Designing a minibinder against a galactitol-specific IIA component

The target was the galactitol-specific IIA component of a phosphotransferase system from Anaerostipes, or possibly one domain of that protein. Such systems couple bacterial sugar uptake to phosphorylation.

Target sequence: MEQIFREDFIWLDETFKDRDQFFEVIGNRLCEKGTVKESFADALKKREEVYPTGLKTEAFEIAIPHTDVEHVNEASISFVRFKEPVLFSHMGEPEIQVNAKFAFVLGVKEPSQQVEVLSTLVSLISDEHEMKQLKVLQSPEQISTLLNQFFTDHM

The starting binder was a helical protein of 67 residues: MDEEKRKRFAELLEKFRSGEEISEEELDENREIILEVANDKEFIREFAKDDEEADAAARVIVLVKMR

Predicted complex (target, then binder):
């Protein structure tokens, strides 16, 4: 049973000036933990400019930033809940603005694993009950438990 | 997946990789194939060997499942 959502990679009610600052802060935190390389933050910025990851769900808007596996040392997914929405562009229609309230920052070691993880993430963000829980829970431990259980059940 | 479906999926992804937007109509026309890929882990592992192929596949799967 893989614990892909680490408790110490759950950041709640954070504020960022913009998307680029968000990527710098998160990338530096993950790099300090050793799970990504120093190149990860810049790679996220560059990829997001070309292939936006903003999505609109039934519950609210989110983003799923990710980049090439070469920037990752150890597989994990970070969950970030924003205190104030962070602006992204929509994945399918880049001119549409997405005011993301959550971000799932992916770090996987295998390209095919990225496909599987993203497919499971769509099931999660389409589940209004789970999304409402993620909005109100105050414990990183409870959030990581919920997310890891969901992935165990659906992957 | 049969050979015809594999070829059609690969052709769809070439448009997405080349920077062309995939219209809602194209996603709808290819919905069955895209969802079949999403449930075929063996094909995903064979197909998605590099980052560009994996990313293109993941994006069309995400967009179809979000509809």
């Amino acid at each position: 049973m893989e614990q892909i959502f680490r408790e110490d990679f759950i950041w709640l009610d954070e504020t960022f000036k913009d998307r680029d600052q968000f990527f710098e802060v998160i990338g530096n935190r993950l790099c300090e933990k050793g799970t990504v390389k120093e190149s990860f933050a810049d790679a996220l910025k560059k990829r997001e400019e070309v292939y936006p990851t903003g999505l609109k769900t039934e519950a609210f808007e989110i983003a799923i930033p990710h980049t090439d596996v070469e920037h990752v040392n150890e597989a994990s997914i970070s969950f970030v809940r924003f205190k104030e929405p962070v602006l992204f562009s929509h994945m399918g229609e880049p001119e549409i603005q997405v005011n993301a309230k959550f971000a799932f920052v992916l770090g996987v070691k295998e390209p095919s694993q990225q496909v599987e993880v993203l497919s499971t993430l769509v099931s999660l963000i389409s589940d209004e009950h789970e999304m409402k829980q993620l909005k109100v829970l105050q414990s990183p431990e409870q959030i990581s438990t919920l997310l890891n259980q969901f992935f165990t059940d659906h992957m | 997946m049969d050979e015809e479906k594999r070829k059609r999926f690969a052709e769809l992804l070439e448009k997405f990789r080349s920077g062309e937007e995939i219209s809602e109509e194209e996603l709808d026309e290819n919905r069955e194939i895209i969802l079949e890929v999403a449930n075929d882990k063996e094909f995903i592992r064979e197909f998605a060997k590099d980052d560009e192929e994996a990313d293109a596949a993941a994006r069309v799967i995400v967009l179809v499942k979000m509809r």

The site included a helical stretch of the target bearing P111, S112, V115, L118, S119 and V122, together with nearby R47, L55, D68, V69 and M91. The binder met it mainly through its fourth helix, its third helix and the loop between them. All structures and outcomes here were computed rather than measured, so every statement about binding is a prediction from a modelled interface.

Trial 1. For E24D, A48W and A54L, the prediction was much weaker binding than in the starting design. The binder's loop residue A48 had rested on target S112 and shared a backbone hydrogen bond with it, whereas W48 held no lasting contact. In helix 4, L54 kept target P111 and reached V115, but nearby binder D51 lost its hydrogen bond to the target's V69 backbone. D24 stayed near target E93, preserving the like-charge pairing. The larger side chains may have pried open a closely fitting region. The changes were dropped.

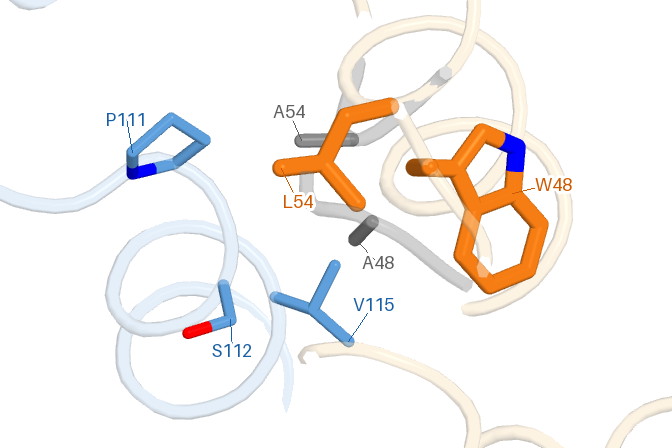
A54L and A48W beside target P111, S112 and V115, with old side chains in gray, new ones in orange and target residues in blue. Each close-up shows one of several predicted models, with close polar atoms joined by dashes; the text follows the consensus of the predictions, so the two can differ.

Trial 2. With K15R and D55N built into the binder, the target was predicted to find it about as good a partner as before. Position 15, in helix 1, stayed off the interface. In helix 4, D55 had formed a salt bridge with target R47; N55 lay against that arginine and hydrogen-bonded to target D68 and Q114. Binder R59 also gained a hydrogen bond to the target's M91 backbone. An amide can both donate and accept hydrogen bonds, which may have offset the lost charge. The starting design was retained.

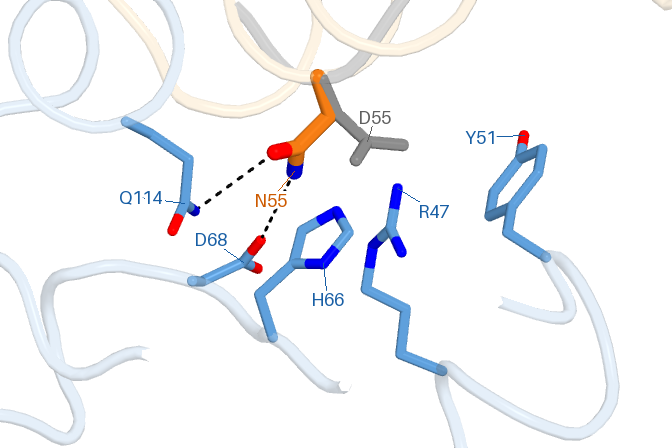
D55N among target R47, D68 and Q114.

Trial 3. E21Y, R59I and V62M appeared in the model to impair binding severely. In helix 4, V62 had nestled among target L55, M91, L118 and V122. M62 reached target I64 but lost L55, and neighbouring binder L63 came off M91. I59 traded contact with target Y51 for M91, while Y21, in a loop, made no persistent contact. A long methionine may have fitted this hydrophobic patch less well than a compact valine, though its effect was not isolated. None of the changes was kept.

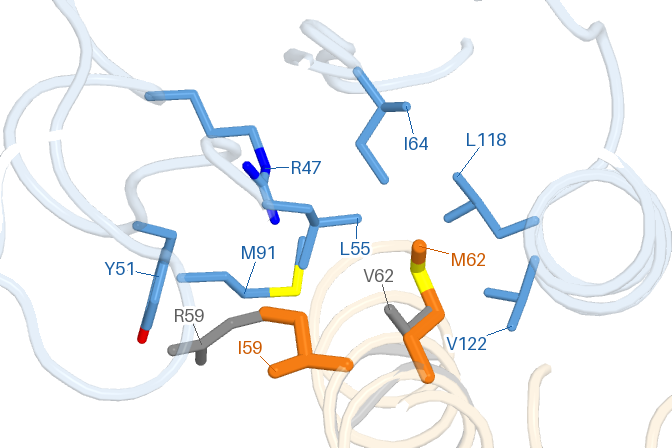
V62M and R59I with target Y51, L55, I64, M91, L118 and V122.

Trial 4. In the I44Q, A48H and M66D variant, predicted binding was far weaker than in the best design so far. I44, in helix 3, had covered target S112 and V115, and Q44 kept only V115. H48 lost the backbone hydrogen bond to target S112. Near the end of helix 4, M66 had lain against target T57, V122 and I125, whereas D66 touched only target L55. Putting a carboxylate against a largely nonpolar surface was probably costly, but any of these changes could have contributed. They were discarded.

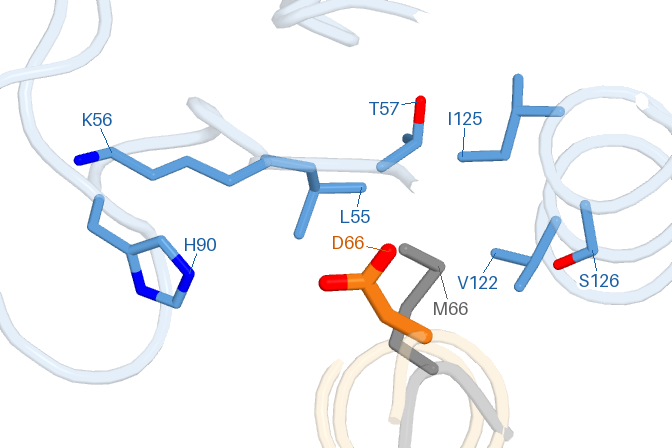
M66D near target L55, T57, V122 and I125.

Trial 5. The A48R and D51T variant, modelled with the target, seemed a much weaker binder. R48 formed a salt bridge with target E110 but gave up the close backbone pairing with S112. At the start of helix 4, T51 only grazed the target and no longer hydrogen-bonded to its V69 backbone. A new salt bridge and the removal of a negative charge beside target D68 both looked favourable, yet apparently could not replace those hydrogen bonds. Neither change was carried forward.

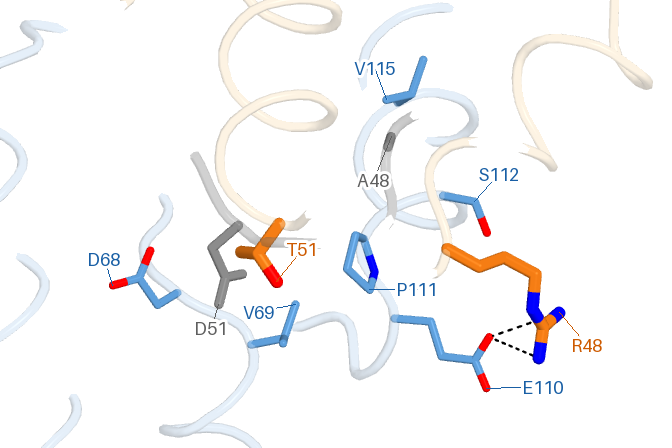
D51T and A48R near target D68, V69, E110 and S112.

Trial 6. For K41R and K65Q, the computed call was weaker binding than in the best design so far. In helix 3, K41 had only brushed the target, and R41 gained a hydrogen bond to the backbone of target M155. In helix 4, Q65 retained contact with target V122 and a hydrogen bond to S119, but lost the lysine's bond to the S119 backbone. The shorter, neutral side chain may have served that spot less well. Both lysines stayed.

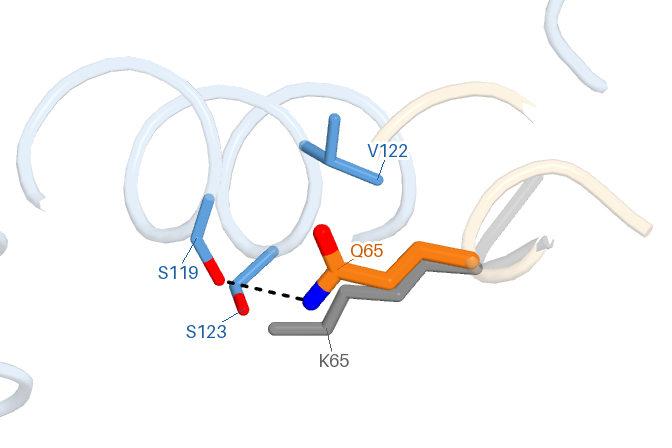
K65Q beside target S119, V122 and S123.

Trial 7. With F47I, D55N and A57V introduced, the target was expected to find the binder a tighter partner. In helix 4, A57 had scarcely reached target V115, and V57 now packed against it. N55 hydrogen-bonded to target R47, and binder R59 again bonded to the target's M91 backbone, although binder M66 left target T57. Binder position 47, in helix 3, had no regular target contact with either residue. Since D55N had made little difference in trial 2, added nonpolar packing by V57 was a plausible explanation, with an indirect effect of I47 also possible. All three changes were carried forward.

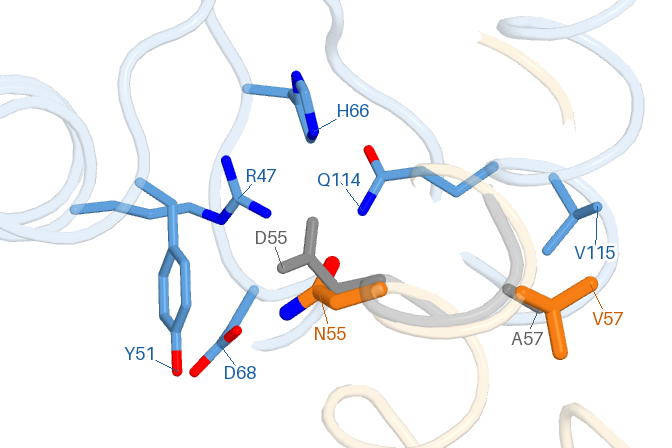
D55N and A57V with target R47, D68, Q114 and V115.

Trial 8. S18N and N55D appeared to have little effect on predicted binding. Position 18, in helix 1, remained away from the target. Restoring D55 turned the hydrogen bond with target R47 back into a salt bridge. Together with trial 2, this suggested that either short polar residue suited the position, and that the gain in trial 7 had not depended on asparagine. The best design so far kept S18 and N55.

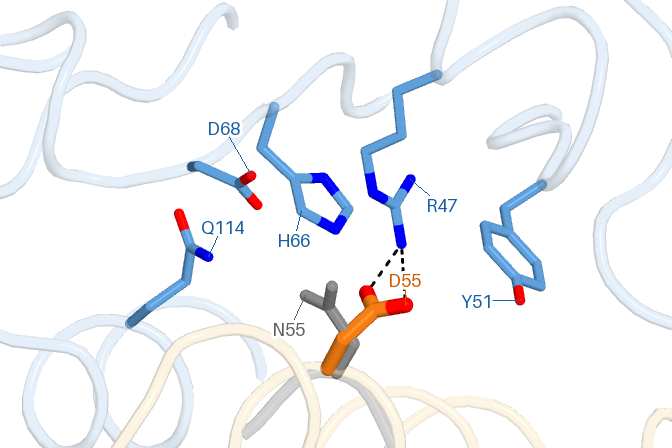
N55D near target R47, D68 and Q114.

Trial 9. In the F16V and E24P variant, the modelled association with the target was stronger than in the best design so far. E24, early in helix 2, had sat near target E93, and proline removed that like-charge pairing without adding a contact. Position 16, in helix 1, was off the interface before and after. Elsewhere, binder K41 gained a hydrogen bond to the target's M155 backbone, while binder A58 and R59 lost packing on target L118 and M91, respectively. Relief of repulsion may have helped, as might a subtle shift in the binder's fold. Both changes were kept.

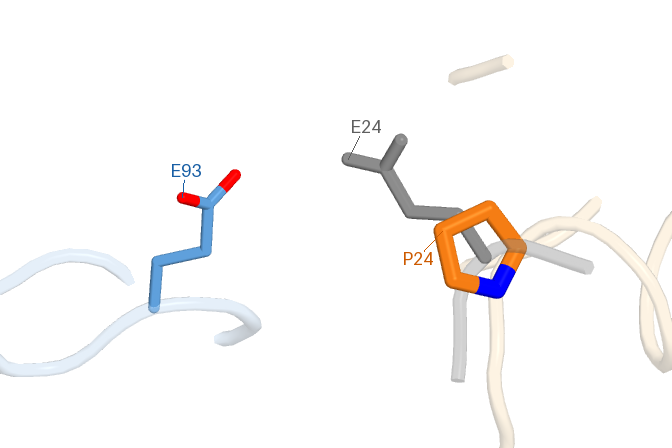
E24P with target E93.

Trial 10. The I44N and D51R variant, modelled against the target, seemed a far weaker binder. It could not be placed with confidence, so its new contacts were unknown. The changes removed the isoleucine that had covered target S112 and V115 and the aspartate that had bonded to the V69 backbone. Arginine might have been expected to complement target D68, but, as in trial 5, removing the negative charge at binder position 51 brought no evident benefit. The pair was dropped.

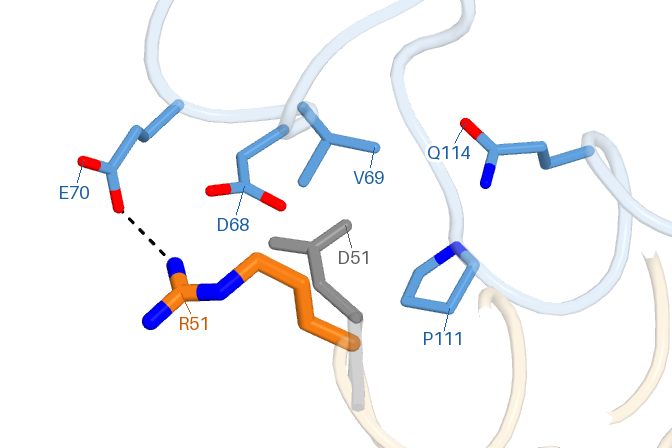
D51R near target D68, V69 and E70.

Trial 11. For R6K, R31L and A58G, binding was predicted to weaken relative to the best design so far. Positions 6 and 31, in helices 1 and 2, had no sustained target contact in either form. A58 had set its methyl group against target V115, whereas G58 only skimmed V115 and L118. Binder K41 also lost its bond to target M155. Glycine removes packing surface and tends to destabilize a helix, which made A58G the likeliest cause, though not a proven one. The changes were not kept.

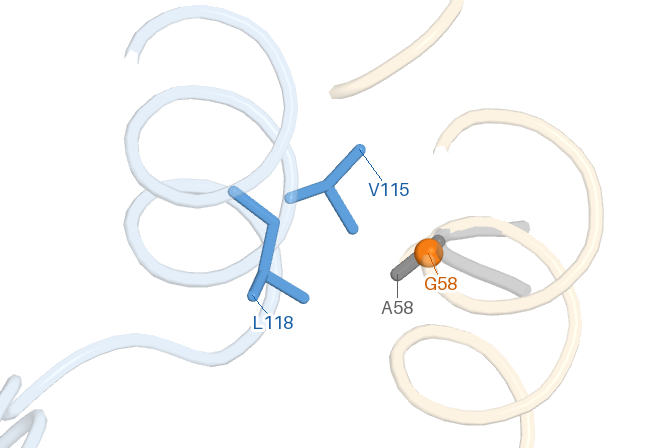
A58G beside target V115 and L118.

Trial 12. With R6K and I33V in the binder, the target was predicted to find it an essentially unchanged partner. Both were conservative changes, in helices 1 and 2, at positions that did not engage the target. The result suggested that R6K had contributed little to the loss in trial 11. The best design so far stood.

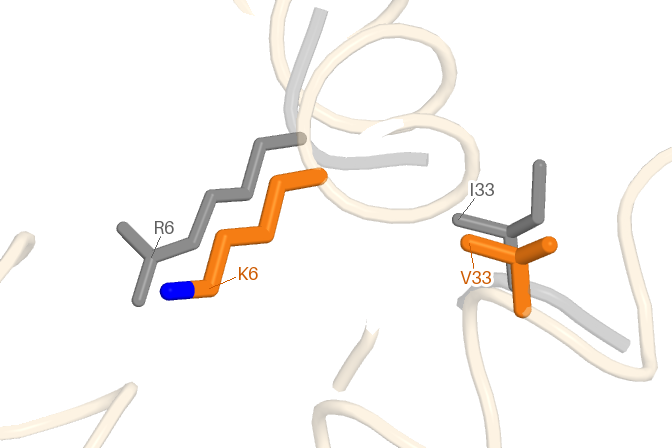
R6K and I33V, with no target residue close enough to be drawn.

Trial 13. A48Q, A54H and V57P appeared to impair predicted binding greatly. No reliable placement emerged, leaving only the old contacts to reason from: A48 on target S112, A54 on P111 and V57 on V115. Glutamine and histidine added bulk where alanines had fitted closely, and proline, lacking a backbone amide hydrogen, could have distorted helix 4. All were discarded.

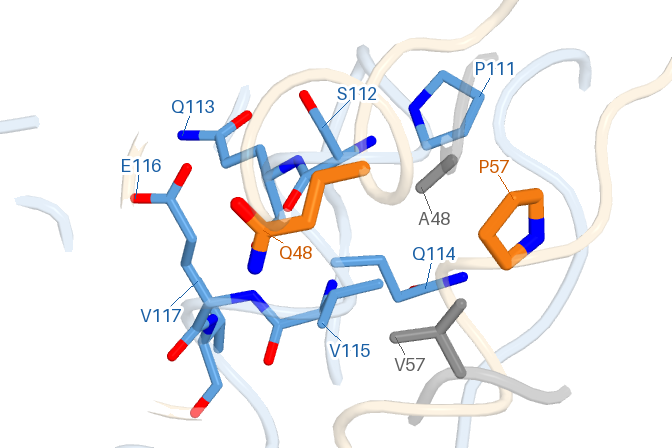
A48Q and V57P, with the variant laid onto the earlier design's pose, near target P111, S112 and V115.

Trial 14. In the R45Q, N55Q and R59E variant, computed binding was weaker than in the best design so far. In helix 3, R45 had leaned on target S112, which Q45 hardly reached. Q55 kept the hydrogen bond to target R47 and added contact with target Y51. E59 lost the bond to the target's M91 backbone, as expected for a carboxylate replacing a hydrogen-bond donor, and binder K41 lost its bond to M155. These losses may have outweighed the added contact. The changes were dropped.

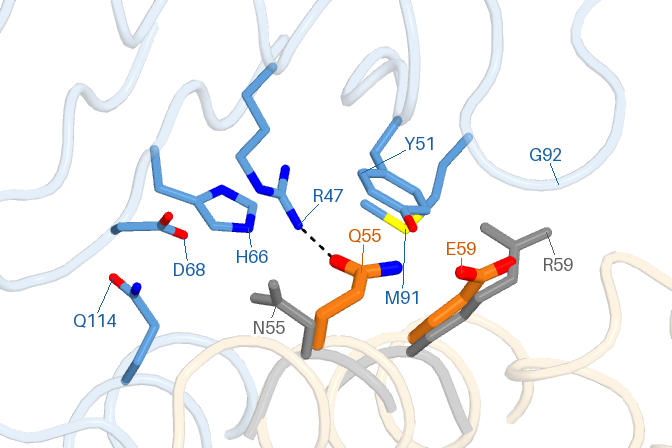
N55Q and R59E among target R47, Y51 and M91.

Trial 15. The A38P, D50K and N55Q variant, modelled in the complex, seemed a weaker binder. P38, in helix 2, settled against target S119, while loop position 50 stayed at the fringe of P111. Q55 hydrogen-bonded to target D68 as well as R47. Binder A58 and M66 gained packing, but A48 lost packing on target S112 and K41 lost its bond to M155. This mix of gains and losses did not clearly explain the result. None of the changes was retained.

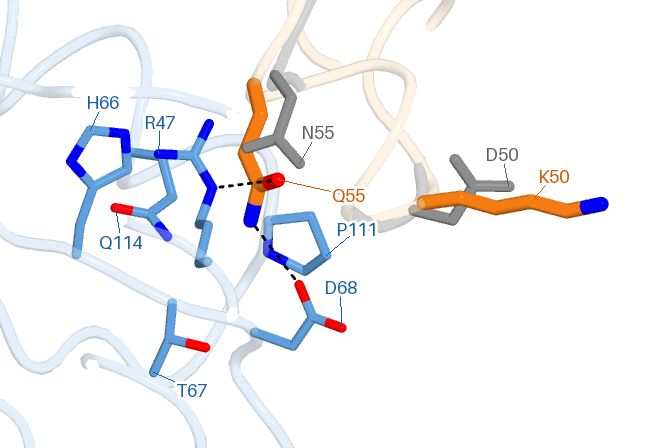
N55Q and D50K near target R47, D68 and P111.

Trial 16. For D51W, V57I and R59E, the prediction was much weaker binding than in the best design so far. W51 spread across target V69, V108 to P111 and Q114, but lost the hydrogen bond to the V69 backbone. I57 still met target V115, and E59 touched M91 without bonding to its backbone. Binder K41, N55 and K65 lost hydrogen bonds to target M155, R47 and S123, respectively, although N55 gained one to Q114. The bulky ring may have shifted helix 4, so that broader contact came at the cost of fit. The changes were discarded.

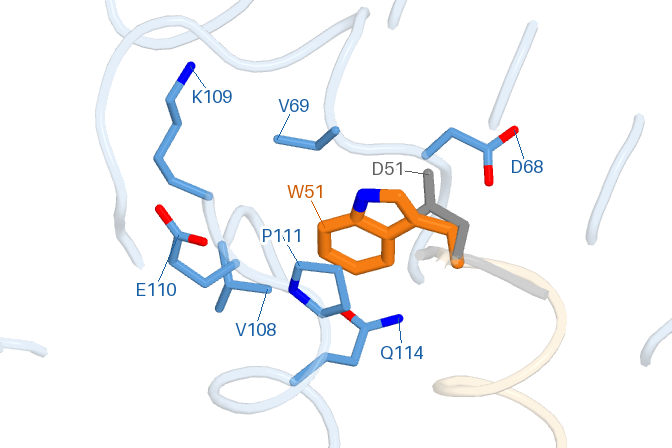
D51W with target D68, V69, V108, K109, E110, P111 and Q114.

The best design overall came from trial 9 and carried F16V, E24P, F47I, D55N and A57V. It was predicted to bind far better than the starting design, with a confidently modelled interface.

Final sequence: MDEEKRKRFAELLEKVRSGEEISPEELDENREIILEVANDKEFIREIAKDDEEANAVARVIVLVKMR

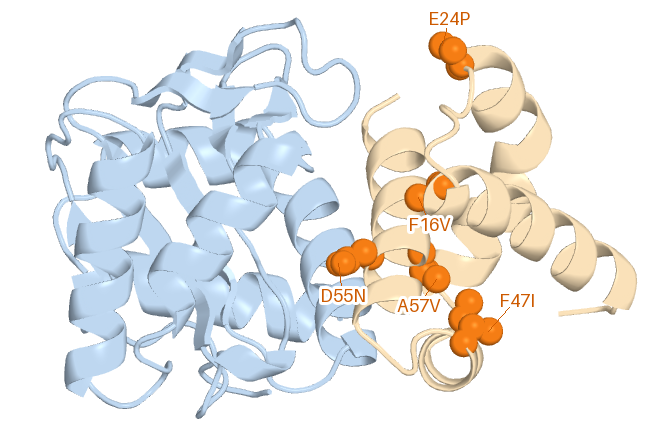
The whole final complex, with the target in pale blue, the binder in pale orange and side chains that differ from the start as orange spheres.

The predictions favored a close fit against the target's helix from P111 to V122. That meant small residues at binder positions 48, 54 and 58, with A48 pairing its backbone with target S112. It also meant nonpolar packing from binder I44 and V57 on target V115, from I61 on S119, and from V62 and M66 on the patch around target L55 and V122.

Around this core, the predictions favored binder D51 bonding to the target's V69 backbone despite nearby D68, and either asparagine or aspartate at binder position 55 facing target R47. Long basic side chains at binder positions 41, 59 and 65 supplied hydrogen bonds to target M155, M91 and S119, and an uncharged residue at position 24 avoided repulsion from target E93. The predictions disfavored bulk at binder positions 48 and 54, replacement of D51, polar residues at 44, glycine or proline within helix 4, and acidic residues at 59 or 66. Because the changes were all tried in groups, these preferences remain inferences about individual positions.